Interviewer: The target is a tetratricopeptide repeat protein from Bryobacteraceae, possibly a single domain of it: MSRLEAVRALVAQDPTNSRIRFMLCMEYLGASDWQQAVSELKELLARDANYVAAYYQAGRASEELGEEDAARAFYRDGIDAARRTGDAHALSELQAALDILG

The starting nanobody, numbered sequentially along its chain, is: QVQLVESGGGLVQAGDSLTLSCAASGRAFRLMPMGWFRQHPGKEREFVASITARGGSTYYADSVKGRFTISRDDVKNMVYLQMNSLKPEDTAVYYCAAVFGLGLDEDNVDLAYWGQGTQVTVSS

Computed backbone of the complex, before any changes:
Amino acid sequence: MSRLEAVRALVAQDPTNSRIRFMLCMEYLGASDWQQAVSELKELLARDANYVAAYYQAGRASEELGEEDAARAFYRDGIDAARRTGDAHALSELQAALDILG
Amino acid sequence: QVQLVESGGGLVQAGDSLTLSCAASGRAFRLMPMGWFRQHPGKEREFVASITARGGSTYYADSVKGRFTISRDDVKNMVYLQMNSLKPEDTAVYYCAAVFGLGLDEDNVDLAYWGQGTQVTVSS
């Protein structure tokens, strides 16, 4: 069983666990499969809109795809989530990423 | 596939300097916060330093502030730990770590990719 198949099985066993689903996203990110990474990060965020790290990673992966408007949208949504959760570090990182992108 | 390989460890004397290097493979490197942890004999791994993916922020354990400096080179896919004014208490296996997310910390260390470690020994 591949590592990807093992992580998919973990997600199936605990489908509401955002950290386990982020592990699946990490498998695609680590393989530089930006398209699948964004797809899975969107699924995570649909289930947990406050998982702030996922907005950041989706934005960075969208930049790798050359999809700058999508990246800006992820960063803006991430800023909103960082404000909702009071995460000043995340807010700073997301704002910097948005500023760099223009 | 993310792979991390540390180098630069060795035996030095108190007061010496040493530079550790971490070579990362894969295109995902520039998306990843990076850091260094160390493990003293018989103890659990402890945080040493971290740097954000964009390289704008660095963080240090109190025990190494002012002596150690973390840096990254996204062209070479390298992370460095410059260790100055070494003490016997710095003797440990040093591990490079990488995560996806906003920063490397105790909340996401269980999701980290790890290198094999490099031994640093500081004699008095």
């Amino acid at each position: 069983m591949s590592r990807l198949e093992a992580v998919r099985a973990l997600v199936a066993q605990d489908p509401t666990n955002s950290r386990i689903r982020f592990m699946l996203c990490m498998e695609y990110l680590g393989a530089s499969d930006w398209q699948q990474a964004v797809s899975e990060l969107k699924e995570l965020l649909a289930r947990d809109a406050n998982y702030v790290a996922a907005y950041y990673q989706a934005g960075r992966a969208s930049e790798e795809l050359g999809e700058e408007d999508a990246a800006r949208a992820f960063y803006r949504d991430g800023i909103d989530a960082a404000r909702r959760t009071g995460d000043a570090h995340a807010l700073s990182e997301l704002q910097a990423a948005l500023d760099i992108l223009g | 596939q993310v792979q991390l390989v540390e180098s630069g460890g060795g035996l030095v004397q108190a007061g010496d300097s040493l530079t550790l290097s971490c070579a990362a493979s894969g295109r995902a490197f520039r998306l990843m916060p990076m850091g260094w942890f160390r493990q003293h004999p018989g103890k659990e791994r402890e945080f040493v330093a971290s740097i954000t993916a964009r390289g704008g922020s660095t963080y240090y354990a109190d025990s190494v502030k002012g002596r150690f400096t973390i840096s990254r080179d996204d062209v070479k896919n390298m992370v460095y730990l410059q260790m100055n004014s070494l003490k016997p208490e710095d003797t440990a296996v040093y591990y490079c770590a990488a995560v996806f997310g906003l920063g490397l910390d105790e909340d996401n260390v269980d999701l980290a990719y790890w290198g094999q470690g490099t031994q640093v020994t500081v004699s008095s």

Designer: Every structure and outcome here is a computed prediction, and no affinity is measured.

Interviewer: What does G101Y+D107E+Y113N do to the binder?

Designer: It ranks far lower, with no reliable pose. In the starting design's CDR3, G101 grazes the target, D107's backbone hydrogen-bonds to target R19, and Y113 rests on target M26. Tyrosine may crowd the space around 101, but the swaps cannot be separated. The start remains the working design.

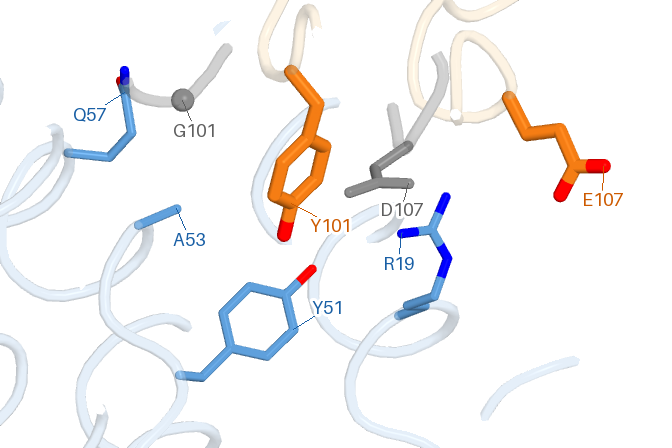
G101Y and D107E overlaid on the earlier pose near target R19, Y51, A53 and Q57, with old side chains gray, new ones orange and target residues blue. These views use one predicted model apiece and draw its polar contacts as dashes; the text follows the consensus of the predictions, so the two can differ.

Interviewer: And G56V, in CDR2?

Designer: The modelled interface improves, so this becomes the working design. Glycine has no lasting contact, whereas valine packs against target E93 and A96, probably supplying a compact nonpolar surface that suits this helix. Binder S57 gains a hydrogen bond to E93 and binder Y59 settles against target H89, although binder L102 leaves E93.

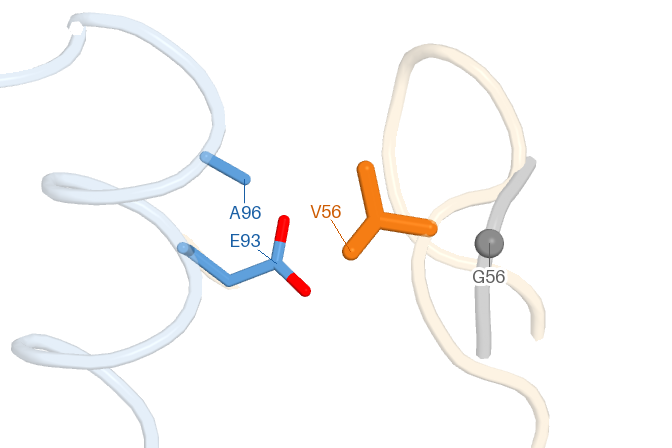
G56V beside target E93 and A96.

Interviewer: What about R54L+G55A+G103I?

Designer: It ranks higher, and all three carry forward. In CDR2, leucine gives up a salt bridge to target E63 but removes a positive charge beside target R60, packing on R60, A97 and I100. Binder A55 makes no stable contact. In CDR3, isoleucine lies against target H89, which glycine only brushes. Added nonpolar contact may help, though no single swap can take credit.

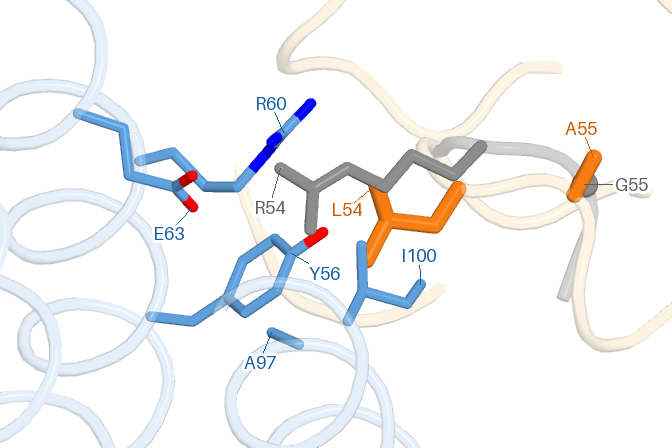
R54L and G55A with target Y56, R60, E63, A97 and I100.

Interviewer: How does T52L fare?

Designer: The modelled interface deteriorates sharply. This CDR2 threonine both packs against target E93 and hydrogen-bonds to it; leucine keeps only the packing. Neighbouring binder residues gain contacts, but G101's backbone loses its bond to target Q57. A small hydroxyl-bearing side chain seems well matched to that glutamate.

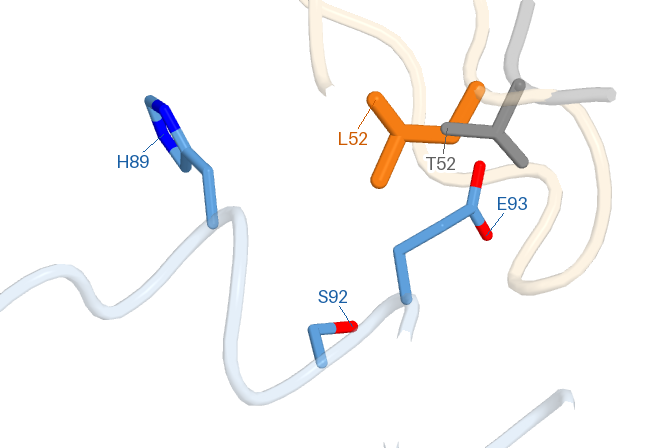
T52L near target H89, S92 and E93.

Interviewer: What happens with R27Y+L31S+G101R?

Designer: That variant ranks much lower. In CDR1, tyrosine trades a salt bridge with target E64 for contacts with target W34 and Q57. Serine hydrogen-bonds to target R60 but gives up leucine's packing on W34 and R60. At 101, the backbone bond to Q57 disappears and arginine merely skims target A53. Any of these losses could contribute.

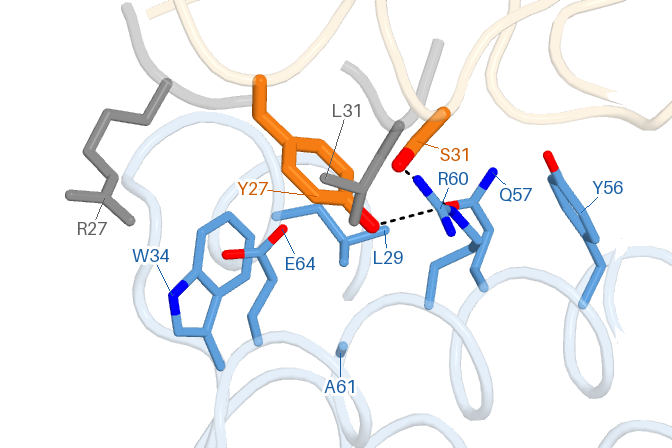
L31S and R27Y with target L29, W34, Y56, Q57, R60, A61 and E64.

Interviewer: And Y59N?

Designer: The ranking is essentially unchanged, and the working design keeps tyrosine. Asparagine loses both the hydrogen bond and the packing that this CDR2 residue makes with target H89, so those contacts appear dispensable here.

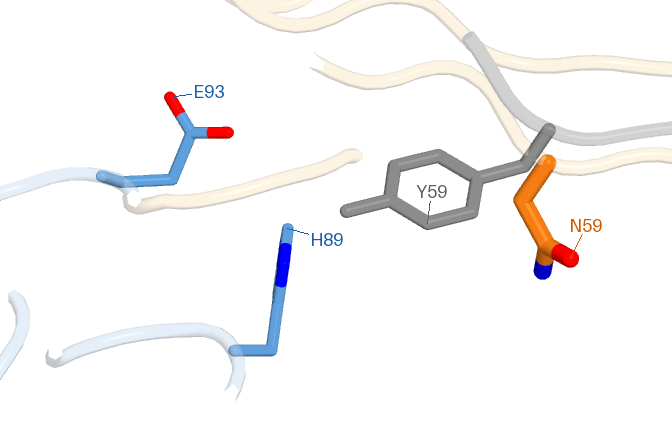
Y59N near target H89 and E93.

Interviewer: What does A28G do in CDR1?

Designer: It ranks lower. Alanine lightly touches target L29, G30, S32 and W34, while glycine brushes only S32 and W34. Such faint contacts hardly explain the drop; glycine may also loosen the loop.

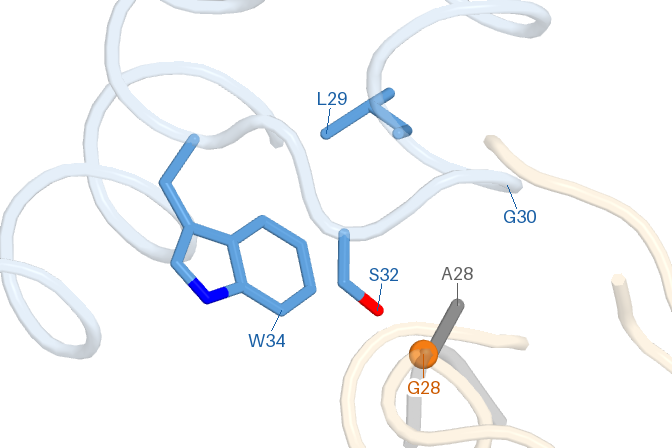
A28G with target L29, G30, S32 and W34.

Interviewer: How about P33S+L54R+G101D?

Designer: The modelled interface improves, giving a new working design. Binder position 33 has no consistent contact either way. The restored R54 regains its salt bridge to target E63, despite the like charge of target R60. Binder D101 just grazes target F22 and A53, and the backbone bond to target Q57 passes from 101 to binder F100. Both leucine and arginine at 54 have now accompanied gains, so neither is clearly preferable.

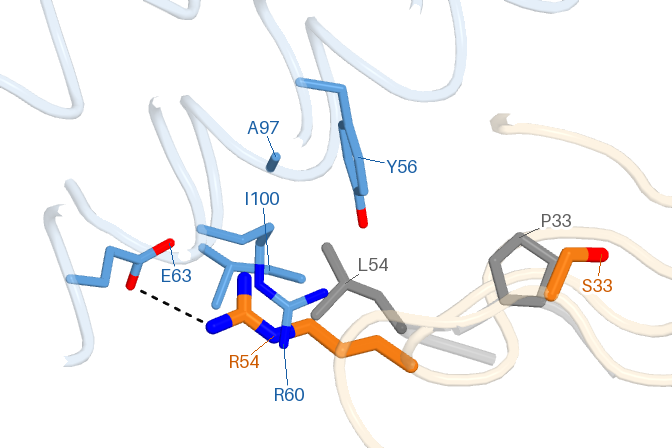
L54R and P33S with target Y56, R60, E63, A97 and I100.

Interviewer: What comes of L31F+R54L+L111T?

Designer: A lower ranking. Phenylalanine extends leucine's contacts to target L29, A61 and E64, while binder L54 forfeits the bridge to target E63. In CDR3, threonine hydrogen-bonds to target R19 but loses target M23, and binder Y113 leaves target M26. Thinner coverage of those greasy methionines may outweigh the gains, which include a salt bridge from binder D101 to R19.

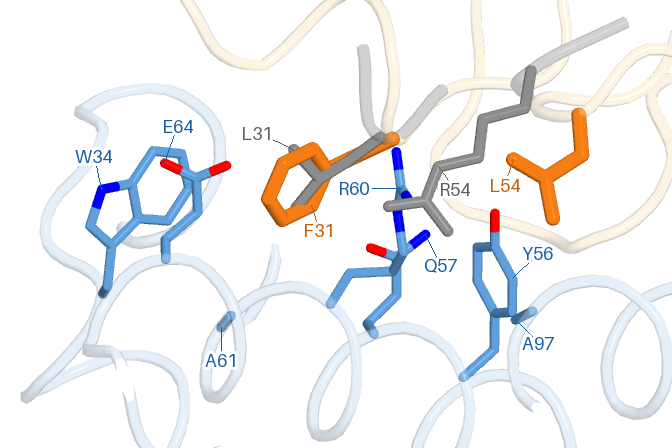
L31F and R54L with target W34, Y56, Q57, R60, A61, E64 and A97.

Interviewer: And R54G+F100Y+D107S?

Designer: This ranks below the working design. Glycine sheds the bridge to target E63 and the packing on target R60 and I100. In CDR3, tyrosine keeps most of phenylalanine's packing and hydrogen-bonds to target G30's backbone, but loses the backbone bond to target Q57. Binder position 107 stays marginal. The changes at 54 and 100 are both plausible causes.

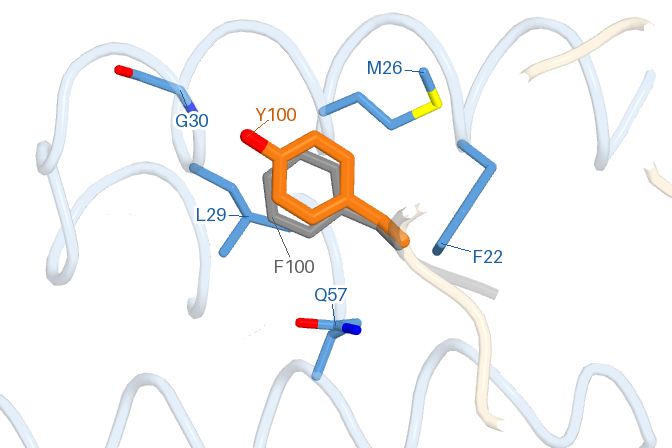
F100Y with target F22, M26, L29, G30 and Q57.

Interviewer: What about L102S alone?

Designer: The modelled interface deteriorates. This CDR3 leucine nestles among target A53, Y56, A90 and E93, whereas serine reaches only Y56 and E93. Binder F100 also loses its bond to target Q57, and binder L111 leaves target M23. A small polar side chain probably underfills this largely nonpolar patch.

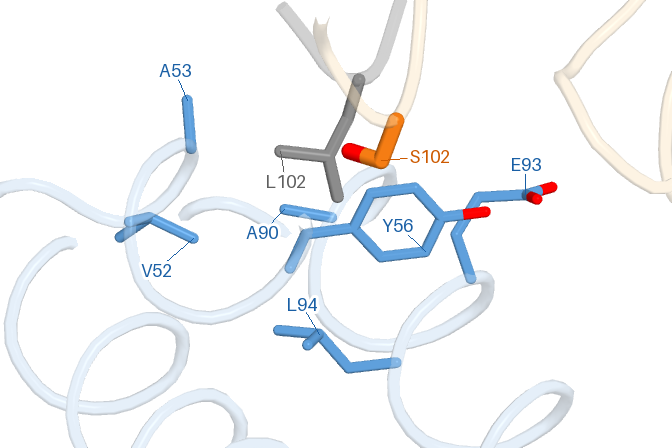
L102S with target V52, A53, Y56, A90, E93 and L94.

Interviewer: How does L31Q+F100Y+L111P come out?

Designer: It ranks far lower, and no dependable pose emerges. The swaps alter binder residues that cover target W34, F22 and the M23 and M26 pair. Added polarity or proline's backbone constraint could be responsible, but there are no trustworthy new contacts to examine.

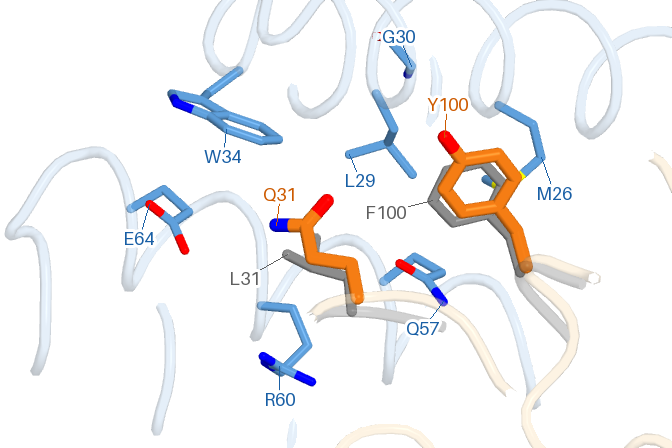
F100Y and L31Q with target M26, L29, G30, W34, Q57, R60 and E64.

Interviewer: And R27K+F100V+L102P?

Designer: The ranking falls steeply, and the binder's placement is uncertain. Lysine retains the charge that pairs with target E64. Valine, however, offers much less surface for target F22, M26 and L29, and proline might distort CDR3 beside target Y56. Those are inferences from the old contacts only.

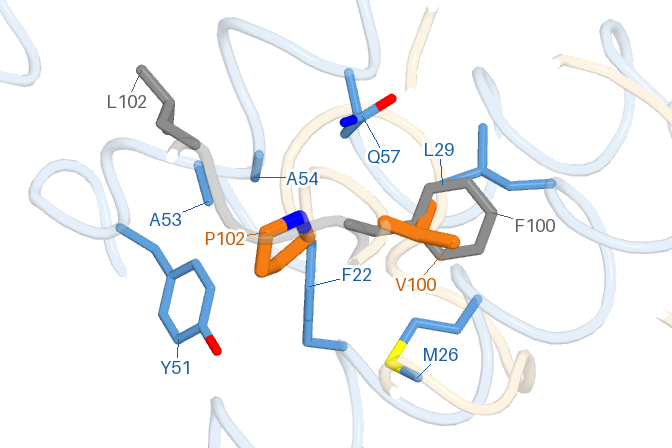
F100V and L102P overlaid on the earlier pose with target F22, M26, L29, Y51, A53, A54 and Q57.

Interviewer: What does V56R+D101Y+D110Q do?

Designer: The modelled interface deteriorates greatly. Arginine loses valine's hold on target E93 and A96, and glutamine in CDR3 reduces a salt bridge with target R19 to packing. Tyrosine gains packing on target F22, Y51 and A53, plus a hydrogen bond to Y51, yet the combination still suffers.

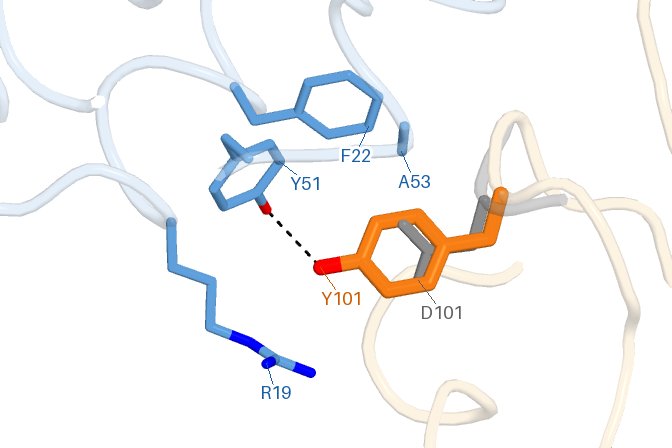
D101Y with target R19, F22, Y51 and A53.

Interviewer: What about L31Y by itself?

Designer: It ranks far lower. Tyrosine keeps leucine's contacts and adds packing and a hydrogen bond with target E64. However, binder R30 loses its backbone bond to target R60, and binder V56 comes off target E93 and A96 as binder R54 gains contacts. The larger ring probably shifts how the binder sits, so a local gain has costs elsewhere.

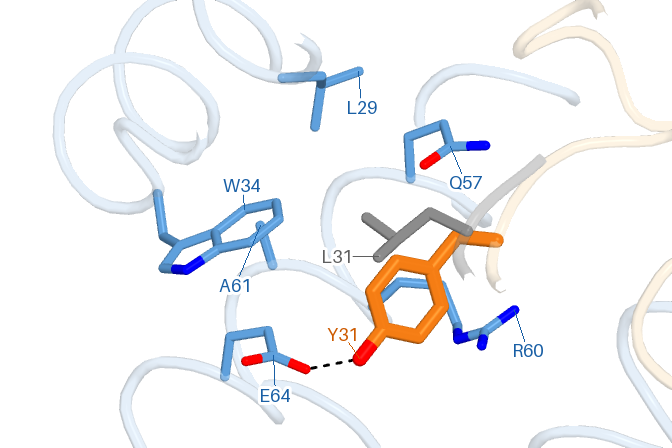
L31Y with target L29, W34, Q57, R60, A61 and E64.

Interviewer: And L31Q+V56F+D101Y?

Designer: The result is a much lower ranking. Glutamine stays on target W34 and R60 but exchanges the backbone bond to target Q57 for a hydrogen bond to target E64. Phenylalanine finds no lasting contact where valine meets target E93 and A96, while tyrosine packs on target F22, Y51 and A53. Bulk at 56 or 101 may fit poorly, though neither swap is isolated.

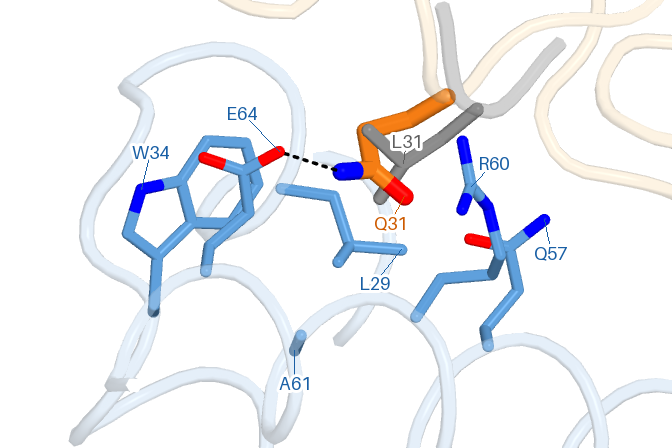
L31Q with target L29, W34, Q57, R60, A61 and E64.

Interviewer: What happens with D110R?

Designer: The modelled interface deteriorates. Aspartate forms a salt bridge with target R19, and arginine puts a positive charge beside it instead. Replacing attraction with repulsion is the likely cause.

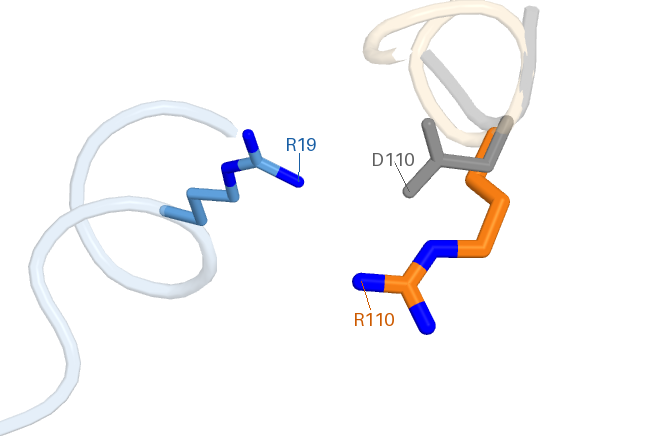
D110R beside target R19.

Interviewer: How about T52R?

Designer: It ranks far lower. Arginine replaces threonine's hydrogen bond to target E93 with a salt bridge and bonds to target H89's backbone. But binder V56 loses its packing, and binder S57 its bond to E93. Together with T52L, this suggests that larger side chains fit badly here, even with a complementary charge.

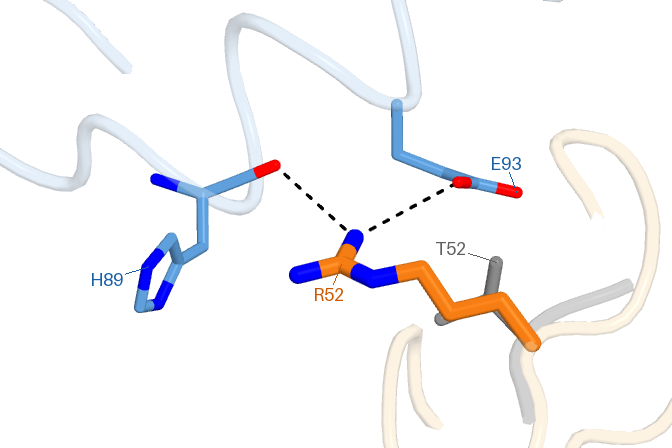
T52R near target H89 and E93.

Interviewer: And R30D+F100W+D107N?

Designer: The modelled interface deteriorates substantially. In CDR1, aspartate replaces a backbone bond to target R60 with a salt bridge. Tryptophan keeps phenylalanine's contacts except with target G30, and binder position 107 still only skims target R19. These modest contact changes do not explain so large a drop.

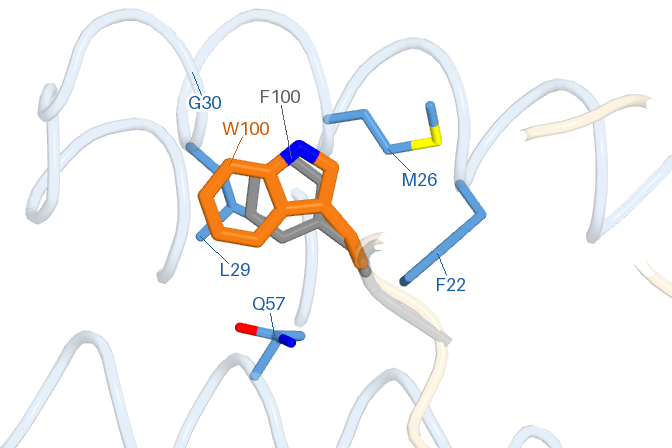
F100W with target F22, M26, L29, G30 and Q57.

Interviewer: Which design is best overall?

Designer: The working design carrying P33S+G55A+G56V+G101D+G103I, with arginine restored at 54. It ranks far higher than the start, and its interface is confidently predicted.

Its sequence is: QVQLVESGGGLVQAGDSLTLSCAASGRAFRLMSMGWFRQHPGKEREFVASITARAVSTYYADSVKGRFTISRDDVKNMVYLQMNSLKPEDTAVYYCAAVFDLILDEDNVDLAYWGQGTQVTVSS

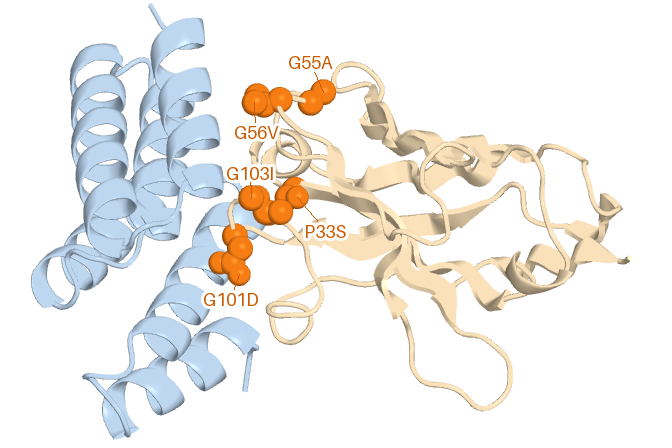
The final complex, with the target pale blue, the binder pale orange and side chains that differ from the start as orange spheres.

Interviewer: What does this target want from a binder?

Designer: The predictions favor well-fitted nonpolar side chains across its helices. In CDR3, L102 fills the patch around target A53, Y56 and A90. Binder F100 covers target F22, M26 and L29, and binder L111 covers the methionines, though these two are changed only alongside other swaps. CDR1 favors leucine at 31, against target W34 and R60, and alanine over glycine at 28. CDR2 favors a compact valine at 56, against target E93 and A96.

Among polar contacts, the predictions favor a small hydrogen-bonding threonine at 52 for target E93 and an acid at 110 for target R19. Binder R27 and R54 pair with target E64 and E63, but their individual value is unresolved, while binder Y59 appears replaceable.

The predictions argue against enlarging 31 or 52, shrinking 102 to a polar residue, or placing a positive charge at 110. Bulky residues at 56 or 101 and prolines at 102 or 111 appear only in combinations that rank far lower. An extra hydrogen bond or salt bridge is not expected to help if it dislodges the packing around it.